# Tuning a nanobody against an HK97 gp10 family phage protein

The target is an HK97 gp10 family phage protein from Microbacteriaceae: MLNERGLIAEQEALTRVAKELHGLLGPGDERAEYLGTVLAPVTSERVRAANPNGKYKMSDGQFNALPFTETLRDAVRDLRSATYREGAGTWFSAKVSVTAQGAVSAEYNYDDEPEWDAPVDAVAYLTDLEQFPRDEANQPEWLKAKLAEGRAARRS

The starting nanobody, numbered sequentially rather than by an antibody scheme: EVQLLESGGGEVQPGGSLRLSCAASGFTISDDTMSWYRQAPGKQREWVSYITYNGNTNYAESVKGRFTISRDNAKNTLYLQMSSLRAEDTAVYYCAKMEFVPLGSILLLGDDVWGQGTLVTVKP

Predicted complex (target, then binder):
């Protein structure tokens, strides 16, 4: 169980991300979404607004692209740090949504191999776990394989 | 201590105009997203408009094109300019600092920030 200070810090960090996301909404936008895959040295991140008249028609709705601003990036990094669990790591990918009315939801992926738009060097996982350590018992097999691959590559 | 004080309400004929003010103390309004809400007799409180900390505005469809939200940072004051008023705009109007509430969270702090509001009555 997280202690009370840890729960407050997570809520404050998420609120800051939500505030930054909400600030990006334009006319007709109903919800802002951050979608990101993050390791310390490499990221794939995007922001979109759900809008019934959105330019991009996807299987899960209509969207407009929103800018991934510097202040939002900083808030997301603070969130990633605030959601670190000693020995259990932090998430590799996240979806954070906020409606025009201020309702917030977040989905964090701690344990599944994240999907990337382009190949990612296994060394990136090693570098990330140096910053956000995970006990071996909390490392999924795909992660153990990535870490082993990264260590071998570093010796090259 | 955060305080919000609404003023400027009154009685007006259909098609008329009013400007509401919300004086803030205990925080800087330009650091937050500020909102107007209204509550008609017997109805739930509903969102009217917001202005974000970086100046973006949005409006409920029912007031779009008729109401304008703005702020004066030097006076720490939020405004709602209302024009083309209709009978259905009759309500008590409240300003608030927008709260971002996690889905499924039961937190009552946002409910405690409402002031007394200012009454707008649009005559039939």
């Amino acid at each position: 169980m997280l202690n009370e200070r840890g729960l407050i810090a997570e809520q404050e960090a998420l609120t800051r991300v939500a505030k930054e996301l909400h600030g990006l909404l334009g006319p007709g936008d109903e919800r802002a979404e951050y979608l990101g895959t993050v390791l310390a040295p490499v990221t794939s991140e995007r922001v979109r607004a759900a809008n019934p008249n959105g330019k991009y028609k996807m299987s899960d709705g209509q969207f407009n692209a929103l800018p991934f601003t510097e202040t939002l990036r900083d808030a997301v990094r603070d969130l990633r740090s605030a959601t670190y669990r000693e020995g259990a790591g932090t998430w590799f990918s996240a979806k954070v949504s906020v409606t025009a009315q201020g309702a917030v939801s977040a989905e964090y992926n701690y344990d599944d191999e994240p999907e990337w738009d382009a190949p990612v060097d296994a060394v990136a996982y090693l570098t990330d776990l140096e910053q956000f350590p995970r006990d071996e018992a909390n490392q999924p097999e795909w992660l153990k394989a990535k870490l082993a691959e990264g260590r071998a590559a570093r010796r090259s | 201590e955060v305080q919000l004080l609404e003023s400027g309400g009154g009685e007006v004929q259909p098609g008329g105009s009013l400007r509401l003010s919300c004086a803030a103390s205990g925080f800087t309004i330009s650091d937050d997203t500020m909102s107007w809400y209204r509550q008609a007799p017997g109805k739930q409180r509903e969102w009217v408009s917001y202005i974000t900390y970086n100046g973006n505005t949005n409006y409920a469809e029912s007031v779009k094109g008729r109401f304008t939200i703005s702020r004066d940072n030097a006076k720490n004051t939020l405004y709602l300019q209302m024009s083309s008023l209709r009978a259905e705009d009759t309500a008590v109007y409240y300003c608030a600092k927008m709260e971002f509430v996690p889905l499924g969270s039961i937190l009552l702090l946002g409910d405690d920030v409402w002031g007394q509001g200012t009454l707008v009555t649009v005559k039939p």

Every structure and outcome here is a computer prediction, and none has been checked by experiment.

## Mutant 1: Glu99Leu and Leu103Phe

Making Glu99Leu and Leu103Phe in the nanobody's CDR3 loop weakens predicted binding. Originally, Glu99 grazes target Gly102, and Leu103 shares a backbone hydrogen bond with target Val104. The mutant cannot be placed reliably, and neither substitution can be singled out. The starting design remains the template, the best version so far.

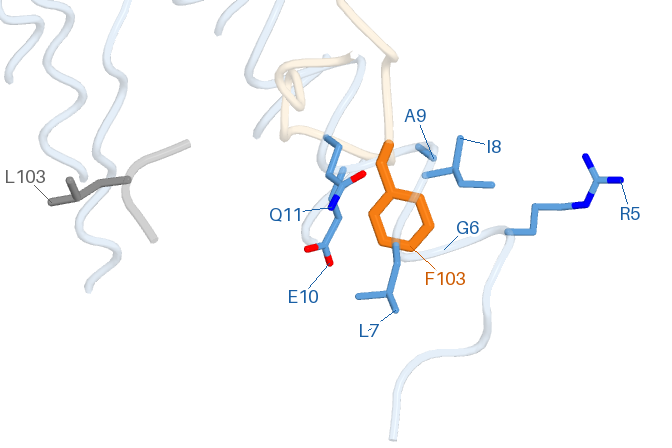
Leu103Phe overlaid on the template's pose near target residues Arg5 to Gln11, with the old side chain gray, the new one orange and the target blue. Dashes in these pictures mark polar contacts in a single prediction; the description keeps to bonds found in a majority of the models.

## Mutant 2: Pro102Tyr

With Pro102Tyr, predicted binding is far stronger. The proline only brushes target Val104, whereas the tyrosine rests against target Gln11. The nanobody also shifts, bringing its Leu107 against target Leu14 and Val104, with a backbone hydrogen bond to the latter.

These gains apparently outweigh the contacts lost between the nanobody's Tyr50, Met98 and Val101 and the target's Ala100, His22 and Gly102, respectively. This mutant becomes the template.

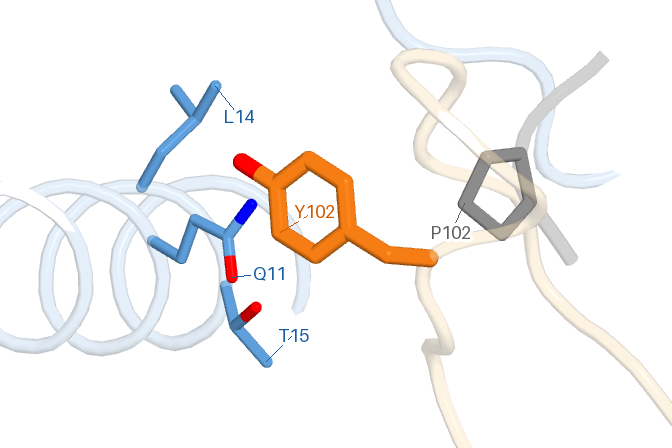
Pro102Tyr beside target Gln11, Leu14 and Thr15, with the old binder overlaid on the new pose.

## Mutant 3: Tyr53His

Tyr53His, in CDR2, ranks lower. Histidine keeps the tyrosine's contacts with target Lys19 and Glu20, including the hydrogen bond to Glu20, but no longer reaches Gly23. The pose moves, and the nanobody's Leu107 loses its hold on target Leu14 and Val104. That may cost more than its Thr33 and Thr52 gain by meeting target His22.

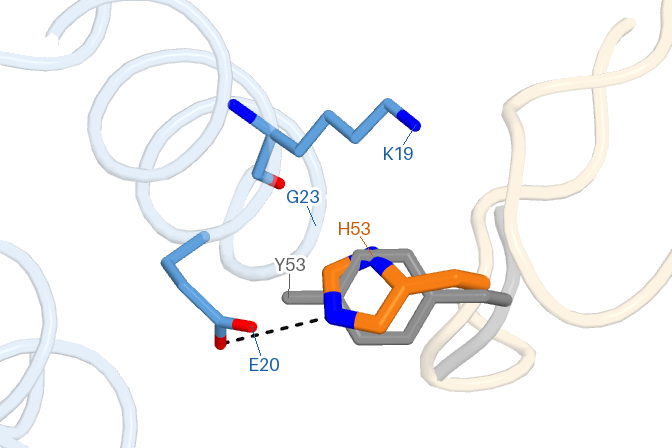
Tyr53His with target Lys19, Glu20 and Gly23.

## Mutant 4: Asp31Phe

The CDR1 substitution Asp31Phe is predicted to be very harmful. Asp31 hydrogen-bonds to target Lys19 through its backbone, and the mutant has no dependable pose. Phenylalanine offers the same backbone, so this contact does not explain the result, though losing a negative charge near the lysine might contribute.

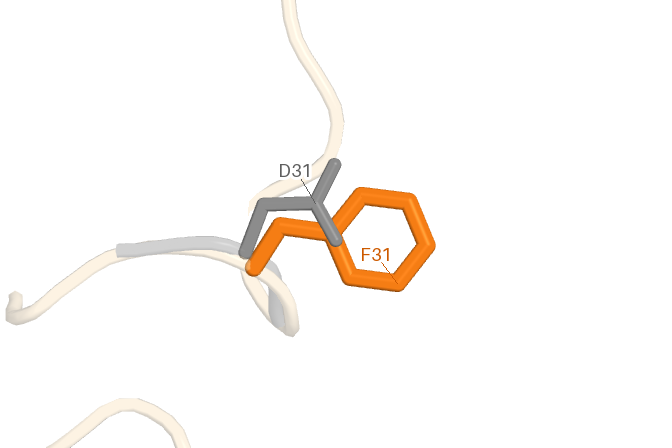
Asp31Phe overlaid on the template's pose, with no target residue close enough to draw.

## Mutant 5: Tyr102Ser and Leu109His

Together, Tyr102Ser and Leu109His come out far behind in the prediction. In the template, Tyr102 lies against target Gln11, while Leu109 touches target His22 and Gly102 and pairs with the glycine's backbone. The mutant's placement is uncertain. Removing the ring or replacing the nonpolar leucine could each be responsible.

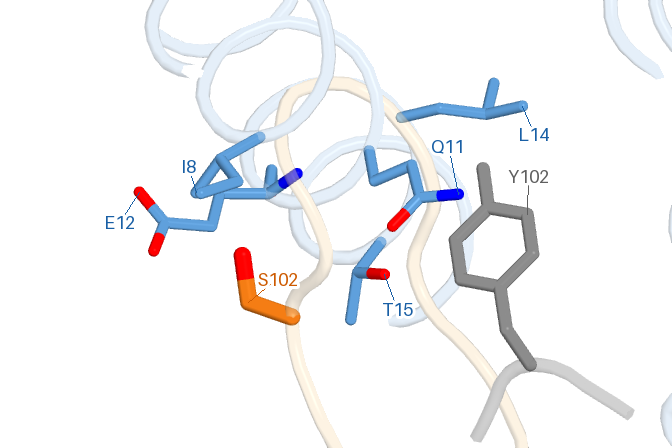
Tyr102Ser overlaid on the template's pose near target Ile8, Gln11, Glu12, Leu14 and Thr15.

## Mutant 6: Thr52Tyr and Leu109Ser

A nanobody carrying Thr52Tyr and Leu109Ser is much less likely to bind, by the model. Thr52 normally sits against target Gly23 and hydrogen-bonds to its backbone. Tyrosine may be too bulky there, and serine may be too small to replace Leu109 against target His22, but no trustworthy pose emerges to separate these ideas.

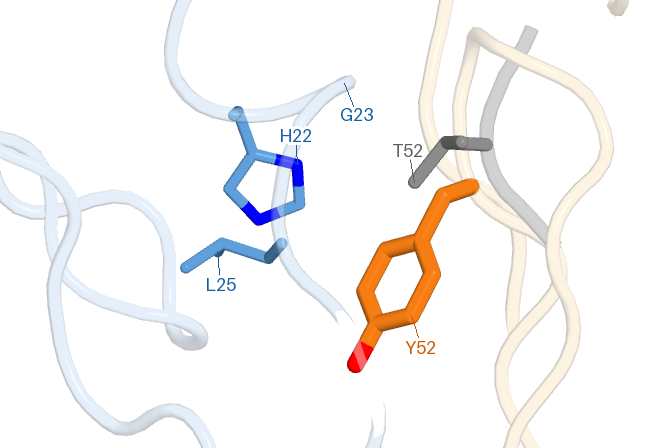
Thr52Tyr beside target His22, Gly23 and Leu25.

## Mutant 7: Tyr50Glu

Predicted binding is weaker with Tyr50Glu. The tyrosine leans on target His22, while glutamate finds no lasting partner, suggesting that a ring suits this spot better. The nanobody's Asn56 also loses its hydrogen bond to target Gly23. New contacts from Met98 to target His22 and from Leu107 to target Thr15 do not make up the difference.

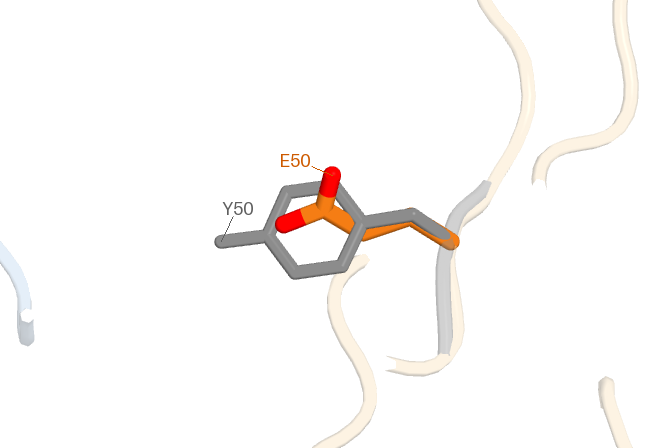
Tyr50Glu with the old binder overlaid on the new pose and no target residue near enough to draw.

## Mutant 8: Tyr102Pro and Leu107Glu

The pair Tyr102Pro and Leu107Glu ranks far lower. One removes the ring that meets target Gln11, and the other puts a charge where leucine meets the hydrophobic target residues Leu14 and Val104. Both are plausible liabilities, and the model settles on no convincing arrangement.

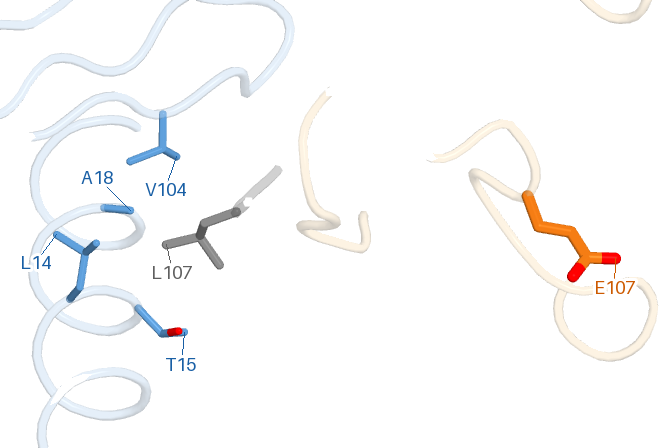
Leu107Glu overlaid on the template's pose near target Leu14, Thr15, Ala18 and Val104.

## Mutant 9: Leu107Asp

On its own, Leu107Asp makes predicted binding much weaker. The mutant cannot be positioned with confidence, even with the nanobody's Tyr102 intact. Burying a carboxylate against target Leu14 and Val104 would strip away its water without supplying an opposite charge, a likely reason for the drop.

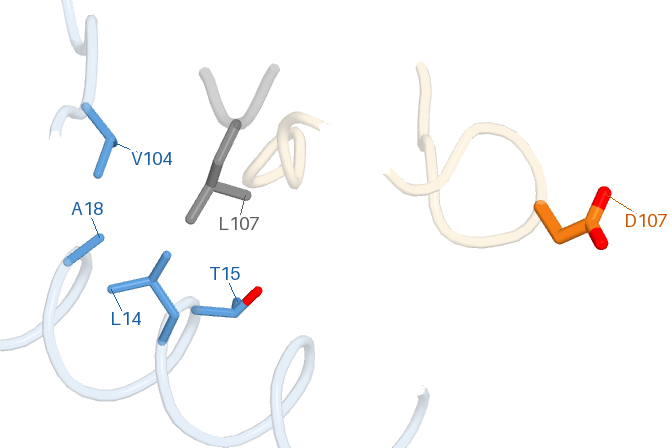
Leu107Asp overlaid on the template's pose near target Leu14, Thr15, Ala18 and Val104.

## Mutant 10: Asn56His

Asn56His, in CDR2, falls far behind in the prediction. Asparagine hydrogen-bonds to the backbone of target Gly23 and nestles against target Leu25. A larger, rigid ring may not fit that geometry, although the mutant's pose is too uncertain to tell.

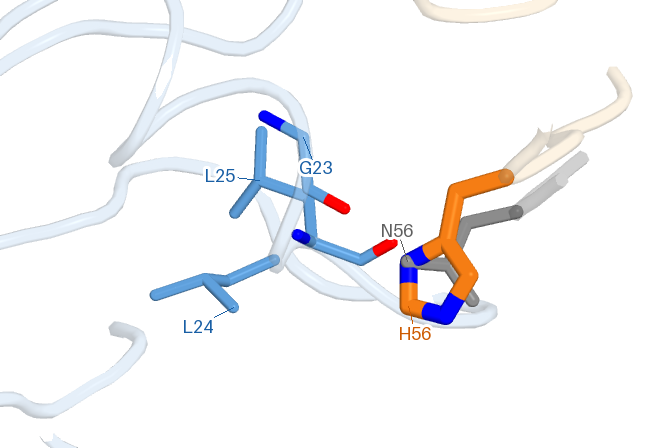
Asn56His with target Gly23, Leu24 and Leu25.

## Mutant 11: Leu108His

The model rates Leu108His as much less likely to bind. Leu108 only skims target Gly102, and the mutant yields no reliable complex. So slight a contact does not explain so large a loss.

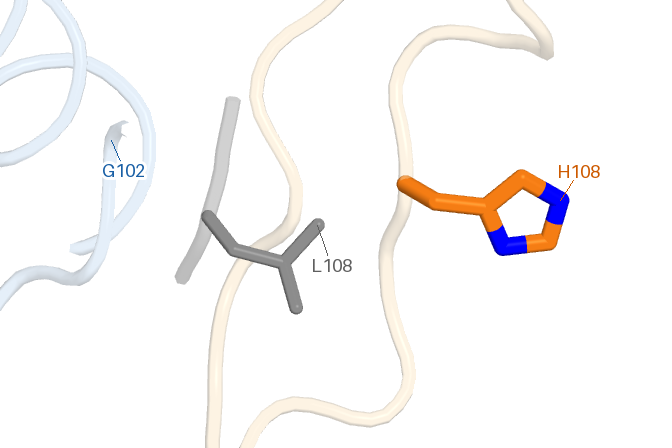
Leu108His overlaid on the template's pose beside target Gly102.

## Mutant 12: Asn54Gly

Asn54Gly ranks far below the template. Asn54 touches target Gly23 and hydrogen-bonds to its backbone, whereas the mutant has no well-defined placement. Glycine removes the side chain altogether and may also loosen CDR2.

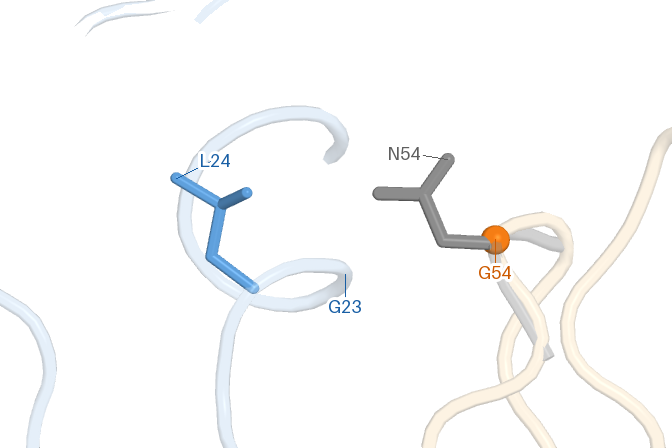
Asn54Gly overlaid on the template's pose near target Gly23 and Leu24.

## Mutant 13: Asn54Leu and Leu108Gln

Combining Asn54Leu with Leu108Gln strengthens predicted binding. Leu54 gives up the hydrogen bond but lies across both Gly23 and Leu24 of the target. Gln108, like the leucine before it, grazes target Gly102, and now Val104 too.

Alongside the glycine result, this suggests that position 54 needs side-chain packing more than a hydrogen bond, though neither substitution can take sole credit. Both enter the template.

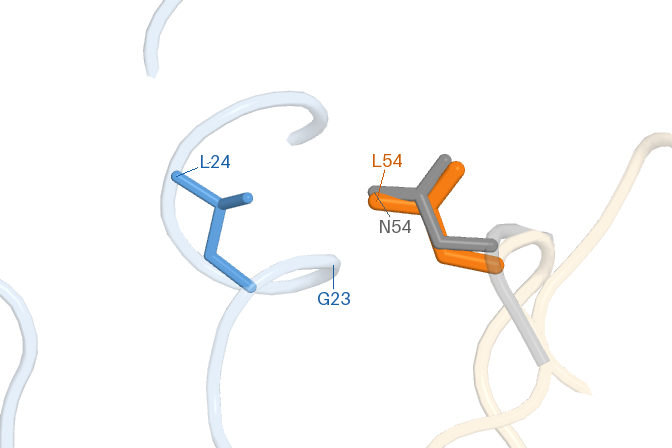
Asn54Leu with target Gly23 and Leu24.

## Mutant 14: Tyr53His

Made on the updated template, Tyr53His comes out ahead in the prediction and is kept. Locally, it repeats mutant 3: histidine touches target Lys19 and Glu20, hydrogen-bonds to Glu20 and lets go of Gly23. This time, however, the pose holds and the nanobody's Leu107 keeps its contacts, which may explain the reversal. A substitution's effect can depend on the sequence around it.

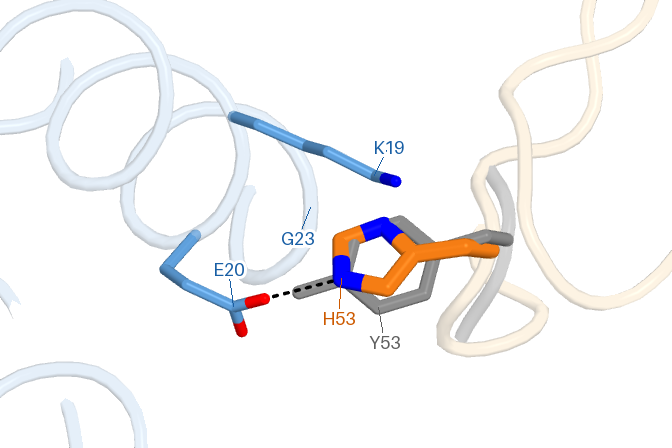
Tyr53His beside target Lys19, Glu20 and Gly23.

## Mutant 15: Asp111Pro

Asp111Pro, in CDR3, is predicted to be helpful and joins the template. Neither residue makes a persistent target contact, but the nearby Leu109 regains its contact with target His22. The effect is probably indirect, perhaps because proline restricts the loop to a useful shape.

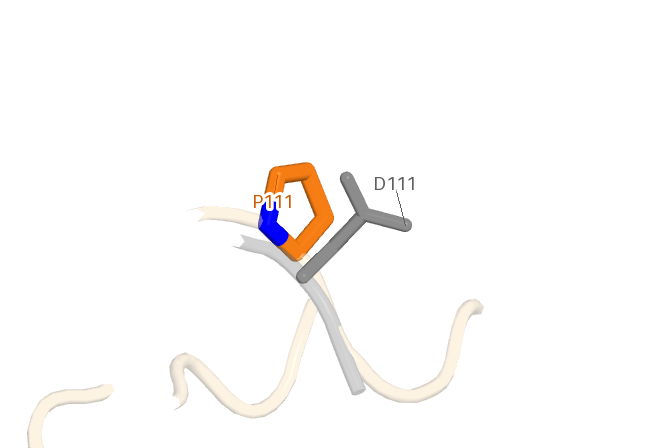
Asp111Pro, with no target residue close enough to draw.

## Mutant 16: Leu107Gly

With Leu107Gly, the nanobody ranks lower. Glycine preserves the backbone hydrogen bond to target Val104 but loses the packing against Leu14 and Val104. The nanobody's Tyr102 may partly compensate by reaching target Leu14 and hydrogen-bonding to target Thr15. An empty space here seems less costly than aspartate's charge.

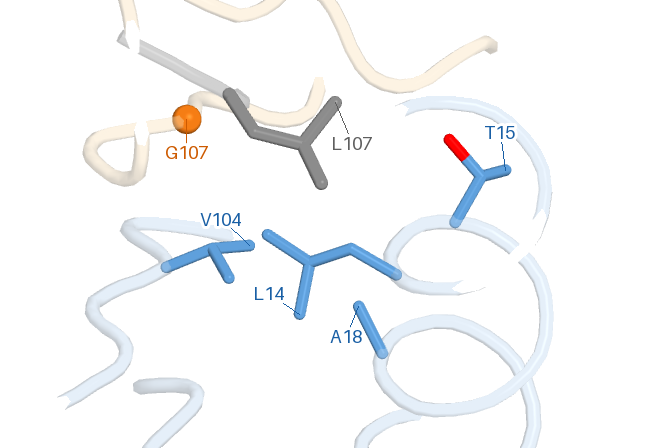
Leu107Gly near target Leu14, Thr15, Ala18 and Val104.

## Mutant 17: Thr52Asn

Thr52Asn leaves predicted binding about the same. Asparagine retains threonine's packing and hydrogen bond at target Gly23 and adds a bond to the backbone of target His22. Either small polar residue appears adequate, and the template keeps threonine.

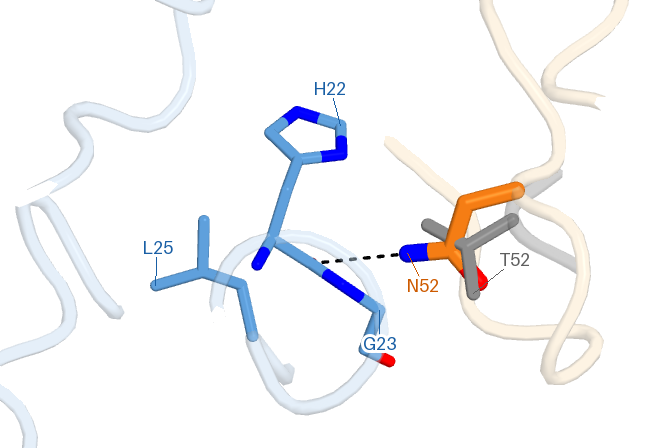
Thr52Asn with target His22, Gly23 and Leu25.

## Mutant 18: Thr57Phe

Thr57Phe is predicted to be harmless, with no clear gain. Threonine brushes target Gly26 and Pro27, while phenylalanine settles against Pro27, and the nanobody's Asn56 now meets target Leu24. Extra contact at this edge seems to matter little, and the substitution is not retained.

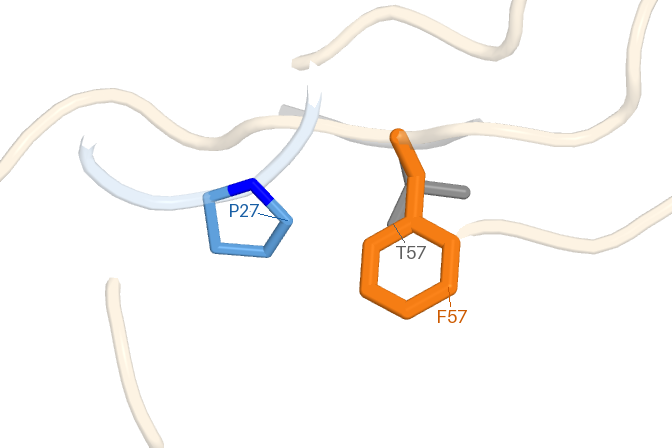
Thr57Phe beside target Pro27.

## The final design

The best design is mutant 15, which carries Tyr53His, Asn54Leu, Pro102Tyr, Leu108Gln and Asp111Pro. Its predicted binding is far stronger than the starting nanobody's, and its interface is modelled with confidence.

Its sequence: EVQLLESGGGEVQPGGSLRLSCAASGFTISDDTMSWYRQAPGKQREWVSYITHLGNTNYAESVKGRFTISRDNAKNTLYLQMSSLRAEDTAVYYCAKMEFVYLGSILQLGPDVWGQGTLVTVKP

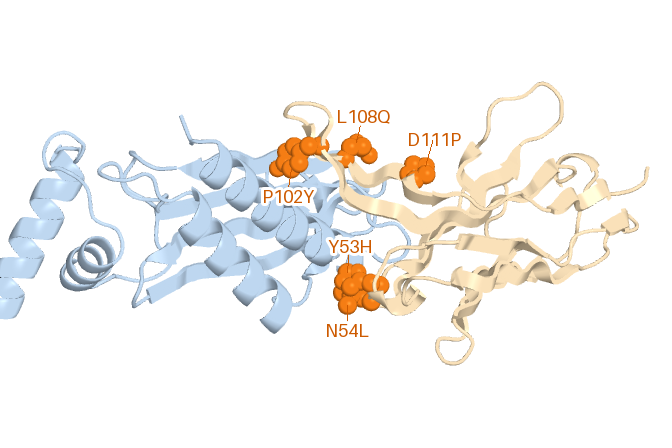
The final complex, with the target pale blue, the nanobody pale orange and side chains that differ from the start as orange spheres.

## What this target wants from a binder

The predictions favor a CDR3 that combines backbone pairing with hydrophobic packing. The nanobody's Leu107 and Leu109 pair with the backbone of target Val104 and Gly102 while resting against target Leu14 and His22, respectively. Between them, Gln108 hydrogen-bonds to the backbone of target Gln101 and Gly102. An aromatic Tyr102 reaches target Gln11, and Phe100, never varied here, spans the target's helix and strands.

In CDR2, the model prefers tyrosine at 50 against target His22, and small polar side chains at 52 and 56 for the backbone of target Gly23. Leucine at 54 covers target Gly23 and Leu24, and histidine at 53 suits target Glu20 once Leu54 and Gln108 are present. In CDR1, Asp31's backbone and a salt bridge from Asp32 engage target Lys19.

The predictions argue against an acidic residue at nanobody position 50 or 107, glycine at 54 or 107, histidine at 56 or 108, and phenylalanine at 31.